# Side-chain substitutions in a minibinder against a bacterial CENP-V/GFA domain

The surface covered by the binder lay across several strands and adjoining loops of a bacterial CENP-V/GFA domain-containing protein. It combined an acidic loop with exposed hydrophobic side chains and arginines. All structures and binding effects described here were model predictions, and experiments might show something different.

Target sequence: MKTFRGSCHCGKVVFEVIGTINEVVICNCSVCTKKGIIHSRVDDDHFRVIAGEEHLSVYRFGSEEATHCFCKICGIHVFGRPRMDPKRNTVNIRCLDDFERILSESDHVHFDGKHHPRDG

Starting binder, 64 residues: QNPSDAYLMDPDSDEYLQYRLNRMEELREEIKATKSGKERKELEESFEANAIWVRMILEKRAAQ

The predicted pose of the binder on its target:
């Protein structure tokens, strides 16, 4: 059980993950590709924002609402909630202090989001 | 209560501490009802994570 800390680029939004990160997800959908997101799925038992929640903004779209939470100061995407599993957060692991180690040690799963009609 | 936005609750609030404590009790009950295996281990890890959140809250309060 490890504690992982992350932040947006300007540092105003800070978050923590408590647990393990063994698998990361790369989605090829347009939004994920344009943002360059690498996802780790964590639920609320394992995740929280610890500072700067007032600097978060939310992008929402579609009838089964997915949320993309980003720092409104520097624009960096930090986490979201997918449409298909609203009880789970998807953390942008590029924001984690340990990003390079996590990327190197984790299994990489490629998800075909652009050909899934209701993928979140 | 169990708000869907627990990850955004005020970390200094009594409501947040109570949320984590309630979550631990829920998980304790689920663990008792779950046979050994991957599912039970995931529940035990969730319980441990909430215990760590609670410890961090209490340590912060003691330092103030």
């Amino acid at each position: 059980m490890k504690t992982f800390r992350g932040s947006c680029h300007c540092g105003k939004v800070v978050f923590e993950v408590i647990g393990t990160i063994n698998e990361v997800v790369i989605c090829n959908c347009s939004v994920c590709t344009k943002k360059g997101i690498i996802h780790s799925r964590v639920d609320d038992d394992h995740f929280r924002v610890i500072a700067g929640e007032e600097h978060l903004s939310v992008y929402r779209f579609g009838s089964e609402e997915a949320t993309h939470c980003f720092c409104k100061i520097c624009g960096i995407h930090v986490f979201g909630r997918p449409r298909m599993d609203p009880k789970r957060n998807t953390v942008n692991i590029r924001c984690l202090d340990d990003f390079e180690r996590i990327l190197s040690e984790s299994d990489h799963v490629h998800f075909d989001g652009k050909h899934h009609p209701r993928d979140g | 209560q169990n708000p869907s936005d627990a990850y955004l609750m005020d970390p200094d609030s009594d409501e947040y501490l109570q949320y984590r404590l309630n979550r631990m009790e829920e998980l304790r009950e689920e663990i008792k009802a779950t046979k050994s295996g991957k599912e039970r281990k995931e529940l035990e890890e969730s319980f441990e994570a909430n215990a760590i959140w609670v410890r961090m809250i209490l340590e912060k309060r003691a330092a103030q």

The binder's N-terminal loop lay against target Phe79 and Arg81, its first helix faced target Asp44 and Asp45, and its second helix covered target Met1, Ile18 and His46. Each design was compared with its parent, the best binder up to that point.

## The acidic loop and its surroundings

The first design changed Arg20 to Glu, Arg23 to Glu and Met56 to Leu. Arg20 had hydrogen-bonded to the backbone of target Asp44, Arg23 had formed a salt bridge with Asp45, and Met56 had grazed Glu16 and Ile18. Against the target, this form was predicted to perform worse than the parent. In an altered pose, Glu20 paired with target Arg48 and Leu56 met Ile18 and His46, while Glu23 had no steady partner. Two new carboxylates probably suited the acidic loop poorly.

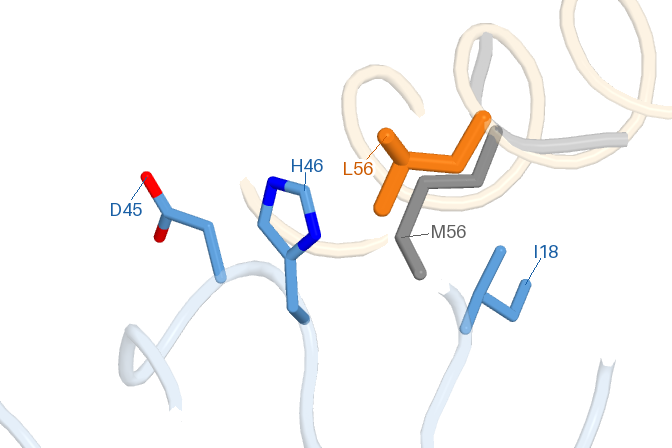
Met56 to Leu near target Ile18, Asp45 and His46, with binders superimposed, the old side chain gray, the new one orange and target residues blue. Each close-up shows one of several predicted models, with close polar atoms joined by dashes; the description keeps to bonds found in a majority of the models.

The next design combined Ser4 to Tyr, Ser46 to His and Glu48 to Phe. On the target, Ser4 had bonded through its backbone to Arg81, Ser46 had contacted Asp45 and His46, and Glu48 had rested on Met1. With these substitutions, the binder likely ranked below the parent. Tyr4 and Phe48 kept the same partners, and the new histidine hydrogen-bonded to target Asp43 and Asp45. Binder Met9, Pro11 and Tyr16 lost contact with target Arg48, although that alone need not explain the result.

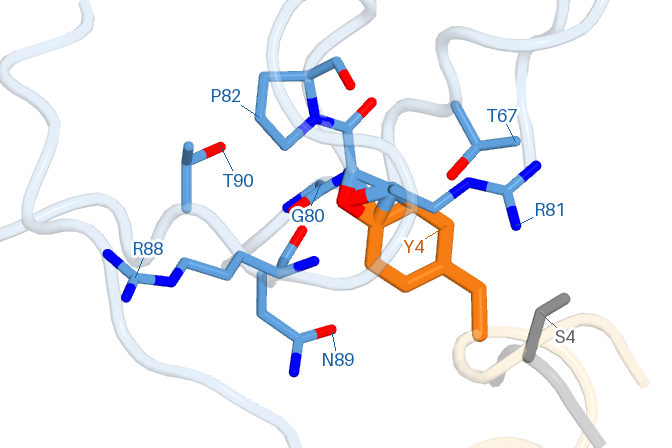
Ser4 to Tyr near target Gly80, Arg81 and Asn89, with binders superimposed.

Arg23 to Met, Leu27 to Ser and Glu48 to Asp replaced, respectively, the salt-bridge partner of target Asp45, a marginal neighbour of that aspartate and a contact with Met1. This variant's predicted binding fell far short of the parent's. No reliable pose emerged, so the missing charge at position 23 was only one possible cause.

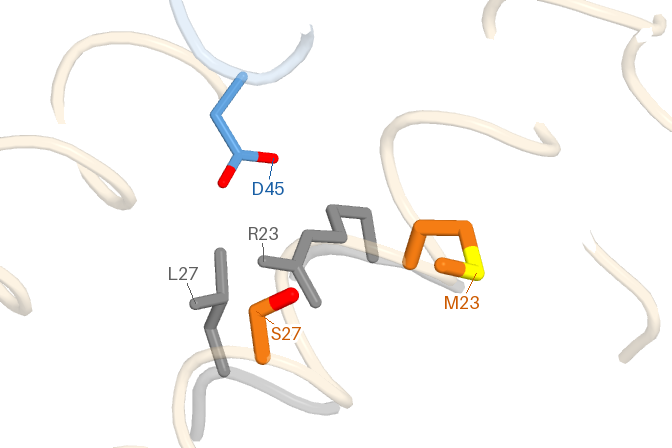
Arg23 to Met and Leu27 to Ser near target Asp45, overlaid on the parent's pose.

## The strand surface around target Ile18

Trp53 to Ile was tested alone. The tryptophan, on the second helix, had covered target Glu16, Ile18, Phe47 and Arg48 and hydrogen-bonded to the backbone of Asp45. The substitution strengthened predicted binding and was carried forward. Ile53 touched only target Ile18 and Arg48, while binder Tyr7 reached target Cys69 and binder Pro11 shifted from target Arg48 to Ile50. A smaller aliphatic side chain may have let the binder settle more comfortably.

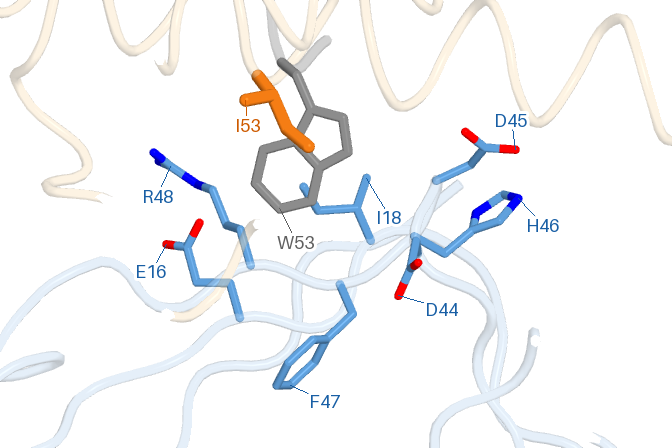
Trp53 to Ile beside target Glu16, Ile18, Phe47 and Arg48.

Tyr7 to Met, Leu27 to Phe and Ile53 to Lys followed. Tyr7 had lain against target Cys69 and Phe79, Leu27 near Asp45, and Ile53 against Ile18 and Arg48. When these were introduced, the modelled complex was far weaker. The binder adopted another pose, with Met7 on target Glu16, Ile18 and Arg48, Phe27 on Arg5, Val14 and Ile50, and Lys53 scarcely engaged. Lysine plausibly disfavoured a hydrophobic site beside an arginine, but its effect was not isolated.

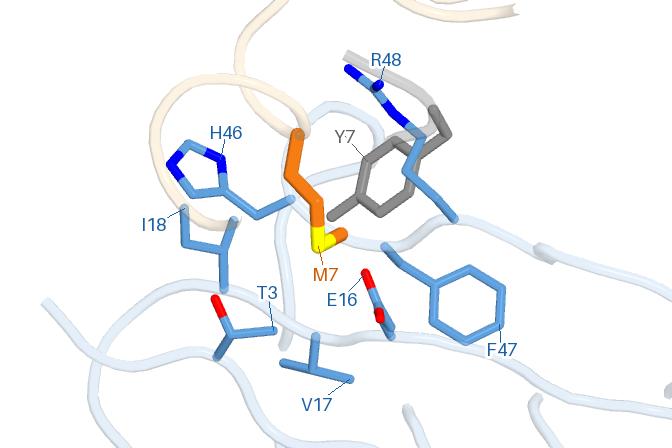
Tyr7 to Met near target Glu16, Ile18 and Arg48, with binders superimposed.

Asp10 to Gly was paired with Ala49 to Leu. The aspartate had sat near the like charge of target Glu53, and the alanine against Ile18 and His46. Computed binding was far weaker than the parent's, and the binder could not be placed with confidence. Leucine may have been too large for the space beneath the helix, or glycine may have loosened the loop.

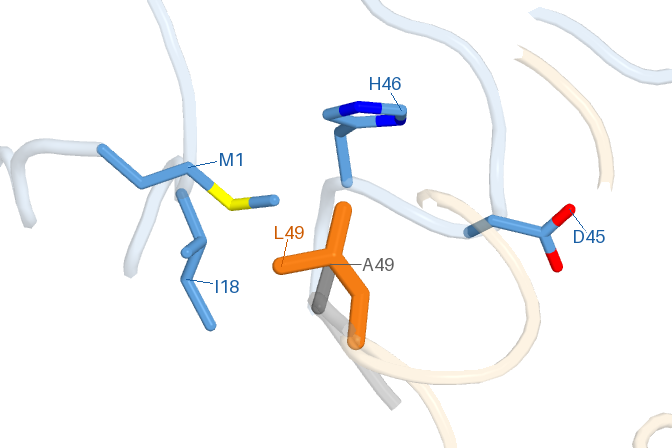
Ala49 to Leu beside target Met1, Ile18, Asp45 and His46.

Asp5 to Tyr changed a loop residue with no steady partner, while Ile53 to Trp altered the contact with target Ile18 and Arg48. This form was predicted to perform worse than the parent. Tyr5 leaned on target Arg81, and Trp53 regained its broad footprint, but the binder's loop lost target Cys69 and Ile50. This agreed with the earlier preference for isoleucine, despite tryptophan's more extensive contacts.

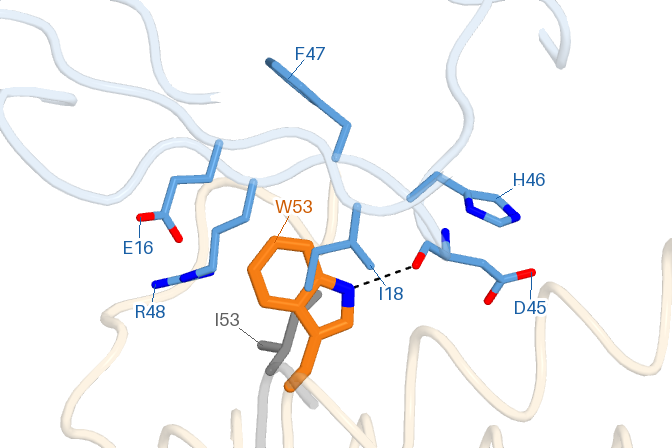
Ile53 to Trp among target Glu16, Ile18, His46 and Arg48.

## The interface margins and the first helix

Leu8 to Lys and Asp10 to Ala changed two loop residues near target Glu53, the first only brushing it and the second sharing its charge. With both, the binder likely ranked above the parent, and it became the new parent. Neither new side chain did more than graze that glutamate, but binder Pro3, Tyr19 and Arg20 gained interactions with target Asp44. Reduced repulsion was a plausible reason, though neither substitution could be credited alone.

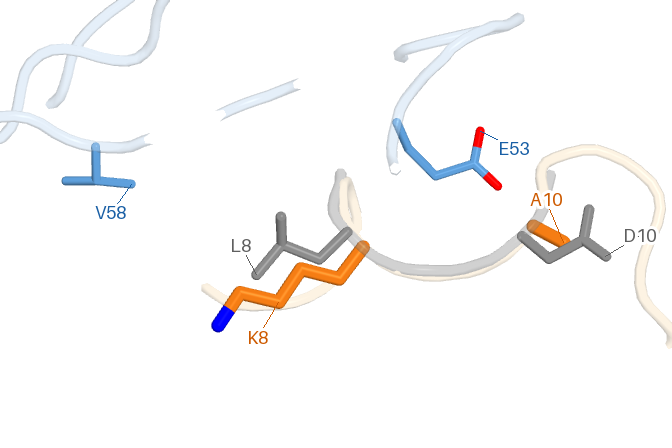
Leu8 to Lys and Asp10 to Ala near target Glu53 and Val58.

Ile52 to Val shortened a second-helix side chain resting on target Ile18. The variant's predicted binding paralleled that of the parent, which was retained. Valine kept the contact, suggesting that the extra carbon mattered little.

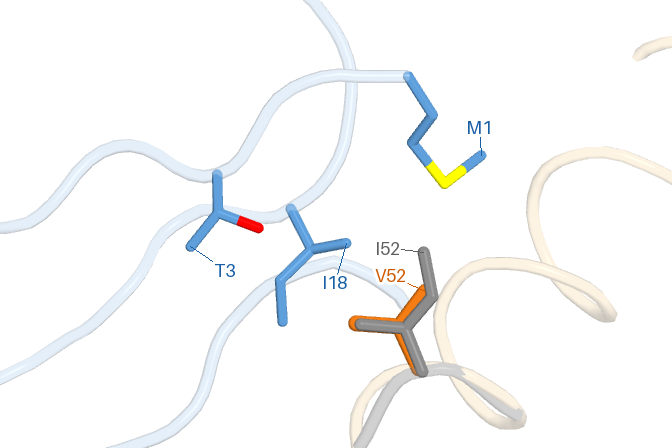
Ile52 to Val beside target Met1, Thr3 and Ile18.

Arg20 to His replaced a residue that by now formed a salt bridge with target Asp44 and hydrogen bonds to the backbones of Asp44 and Phe47. The substitution greatly weakened predicted binding. His20 merely rested against target Asp45, and binder Ser46 lost its hold on that residue. Histidine presumably lacked the reach, charge and multiple hydrogen-bond donors of arginine.

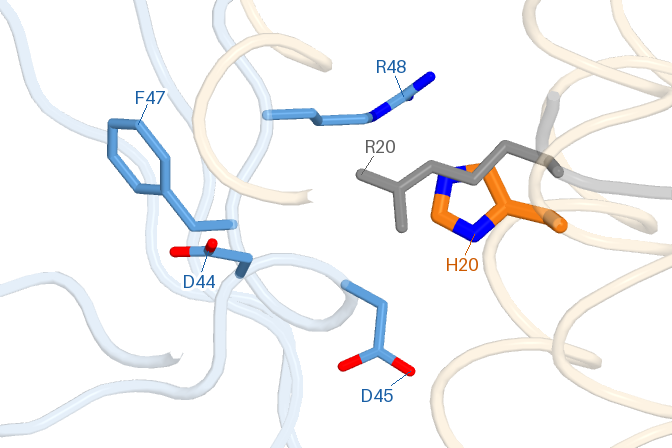
Arg20 to His beside target Asp44, Asp45, Phe47 and Arg48.

## The target's Phe79 patch and the neighbouring helix contacts

Another design combined Pro3 to Lys, Tyr7 to Trp and Ile53 to Met. On the target, Pro3 had touched Asp44, Tyr7 had met Leu56, Phe79 and Arg81, and Ile53 had covered Ile18 and Arg48. The modelled complex was about as tight as before, so the parent stayed. Lys3 moved to target Pro86, Trp7 spread over Val49, Leu56, Val58, Cys69 and Phe79, and Met53 added His46 and Phe47. Either the wider packing contributed little or opposing effects cancelled.

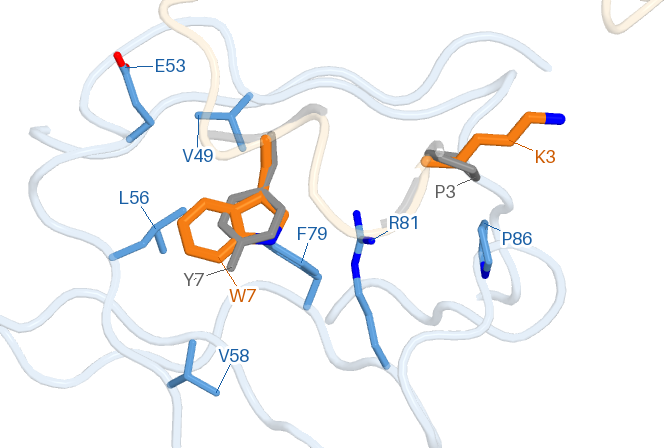
Tyr7 to Trp and Pro3 to Lys near target Val49, Leu56, Phe79 and Pro86.

Ala10 to Ile and Arg20 to Lys altered a faint contact with target Glu53 and the bonds to Asp44 and Phe47. Computed binding was far weaker, with no dependable pose. Lysine preserved the charge, so the geometry of arginine's guanidinium group may have mattered, although Ile10 could also have contributed.

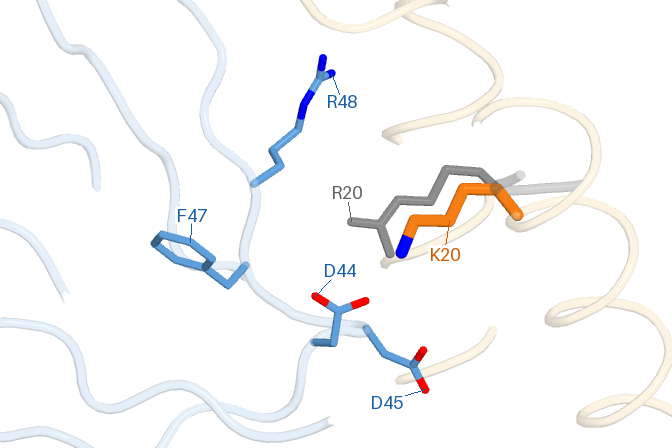
Arg20 to Lys near target Asp44, Asp45 and Phe47.

Ala10 to Asp, Ile53 to His and Met56 to Leu came next. Ala10 had skimmed target Glu53, Ile53 had rested on Ile18 and Arg48, and Met56 had lightly touched Thr3, Glu16 and Arg48. This form performed worse than the parent in the predictions. His53 kept the packing and bonded to the backbone of target Asp45, while Leu56 remained peripheral. Asp10 again faced a like charge, and binder Tyr19 and Arg20 lost a hydrogen bond and a salt bridge to target Asp44. Those losses or histidine's polarity might have been responsible.

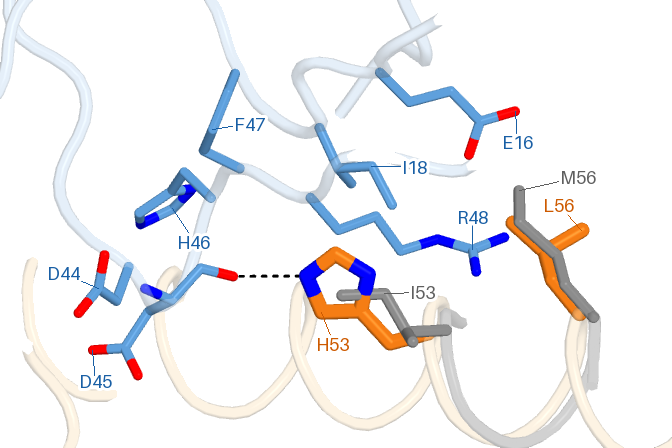
Ile53 to His and Met56 to Leu near target Glu16, Ile18, Asp45 and Arg48.

Tyr7 to Gln, Arg20 to His and Ile52 to Leu changed contacts with the target's Phe79 patch, acidic loop and Ile18, respectively. With these, the binder likely ranked far below the parent. Its placement was too uncertain to assign contacts, but His20 had already caused a large predicted loss alone and could have sufficed here.

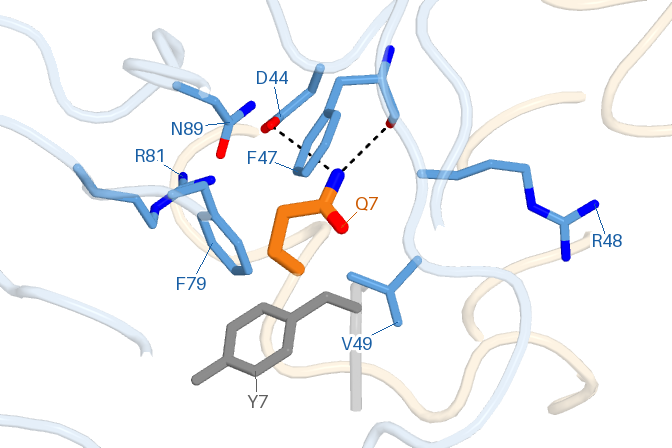
Tyr7 to Gln near target Phe47, Phe79, Arg81 and Asn89.

Tyr7 to Arg, Ala10 to Asp and Glu42 to Arg were made together. Tyr7 had contacted target Leu56, Phe79 and Arg81, Ala10 had grazed Glu53, and Glu42 had lacked a steady partner. The variant's predicted binding outperformed the parent's, and all three substitutions were kept. Arg7 lay along target Phe47, Phe79 and Arg81, hydrogen-bonding to Asn89 and the backbone of Gly80. Binder Asp5 gained a salt bridge with target Arg81, whereas Arg42 only brushed target Asp43. The new bonds may have outweighed the like charges facing Arg7 and Asp10, but the individual effects were unresolved.

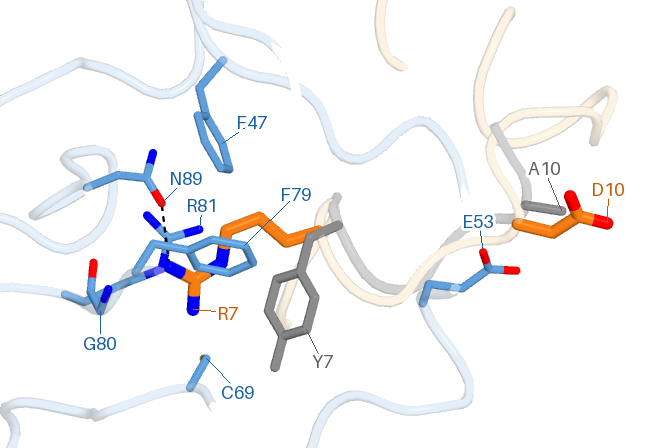
Tyr7 to Arg and Ala10 to Asp near target Glu53, Phe79, Gly80, Arg81 and Asn89.

Ala49 to Tyr enlarged the side chain lying against target Ile18 and His46. The substitution sharply weakened predicted binding and left no trustworthy pose. Together with the earlier leucine variant, it suggested that there was little room at this position.

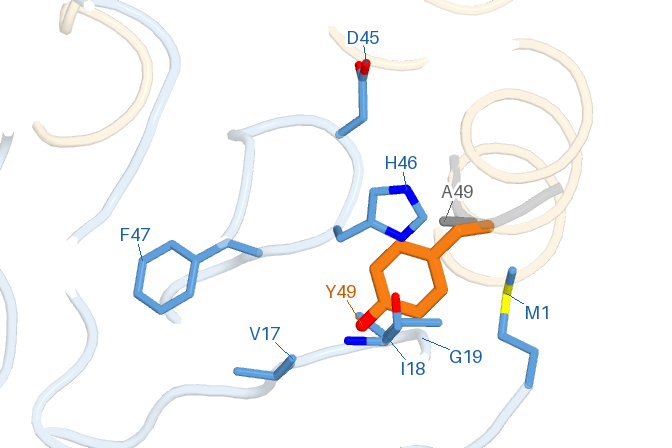
Ala49 to Tyr near target Met1, Ile18 and His46, overlaid on the parent's pose.

## The interface as a whole

The best design differed from the start by Tyr7 to Arg, Leu8 to Lys, Glu42 to Arg and Trp53 to Ile. It ranked far above the starting binder in predicted binding, and its interface was modelled with confidence.

Final sequence: QNPSDARKMDPDSDEYLQYRLNRMEELREEIKATKSGKERKRLEESFEANAIIVRMILEKRAAQ

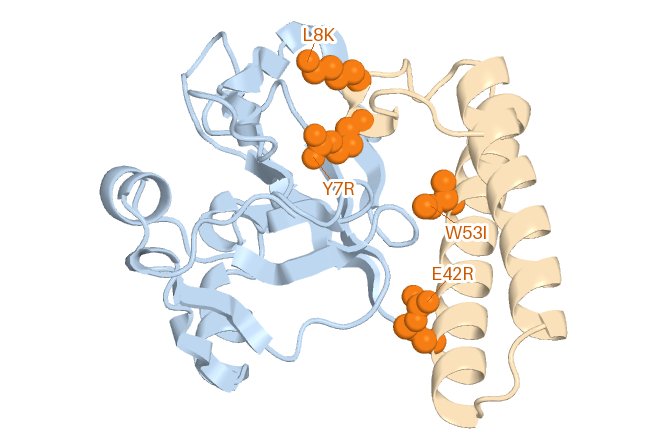
The final complex, with the target pale blue, the binder pale orange and side chains differing from the start as orange spheres.

At the target's acidic loop, the predictions favoured arginine at binder position 20 and, less directly, at 23, alongside hydrogen bonds from Ser46 and Asn50. Over target Ile18, they favoured modest hydrophobic side chains: alanine at 49, isoleucine or valine at 52, and isoleucine at 53, where methionine was tolerated in combination. The Phe79 patch accepted an aromatic residue or arginine at binder position 7, the latter supplying both packing and hydrogen bonds. The predictions argued against replacing Arg20, enlarging Ala49 or placing tryptophan at 53. On the weaker evidence of combined substitutions, they also disfavoured acidic residues facing the acidic loop and polar or charged residues at 53.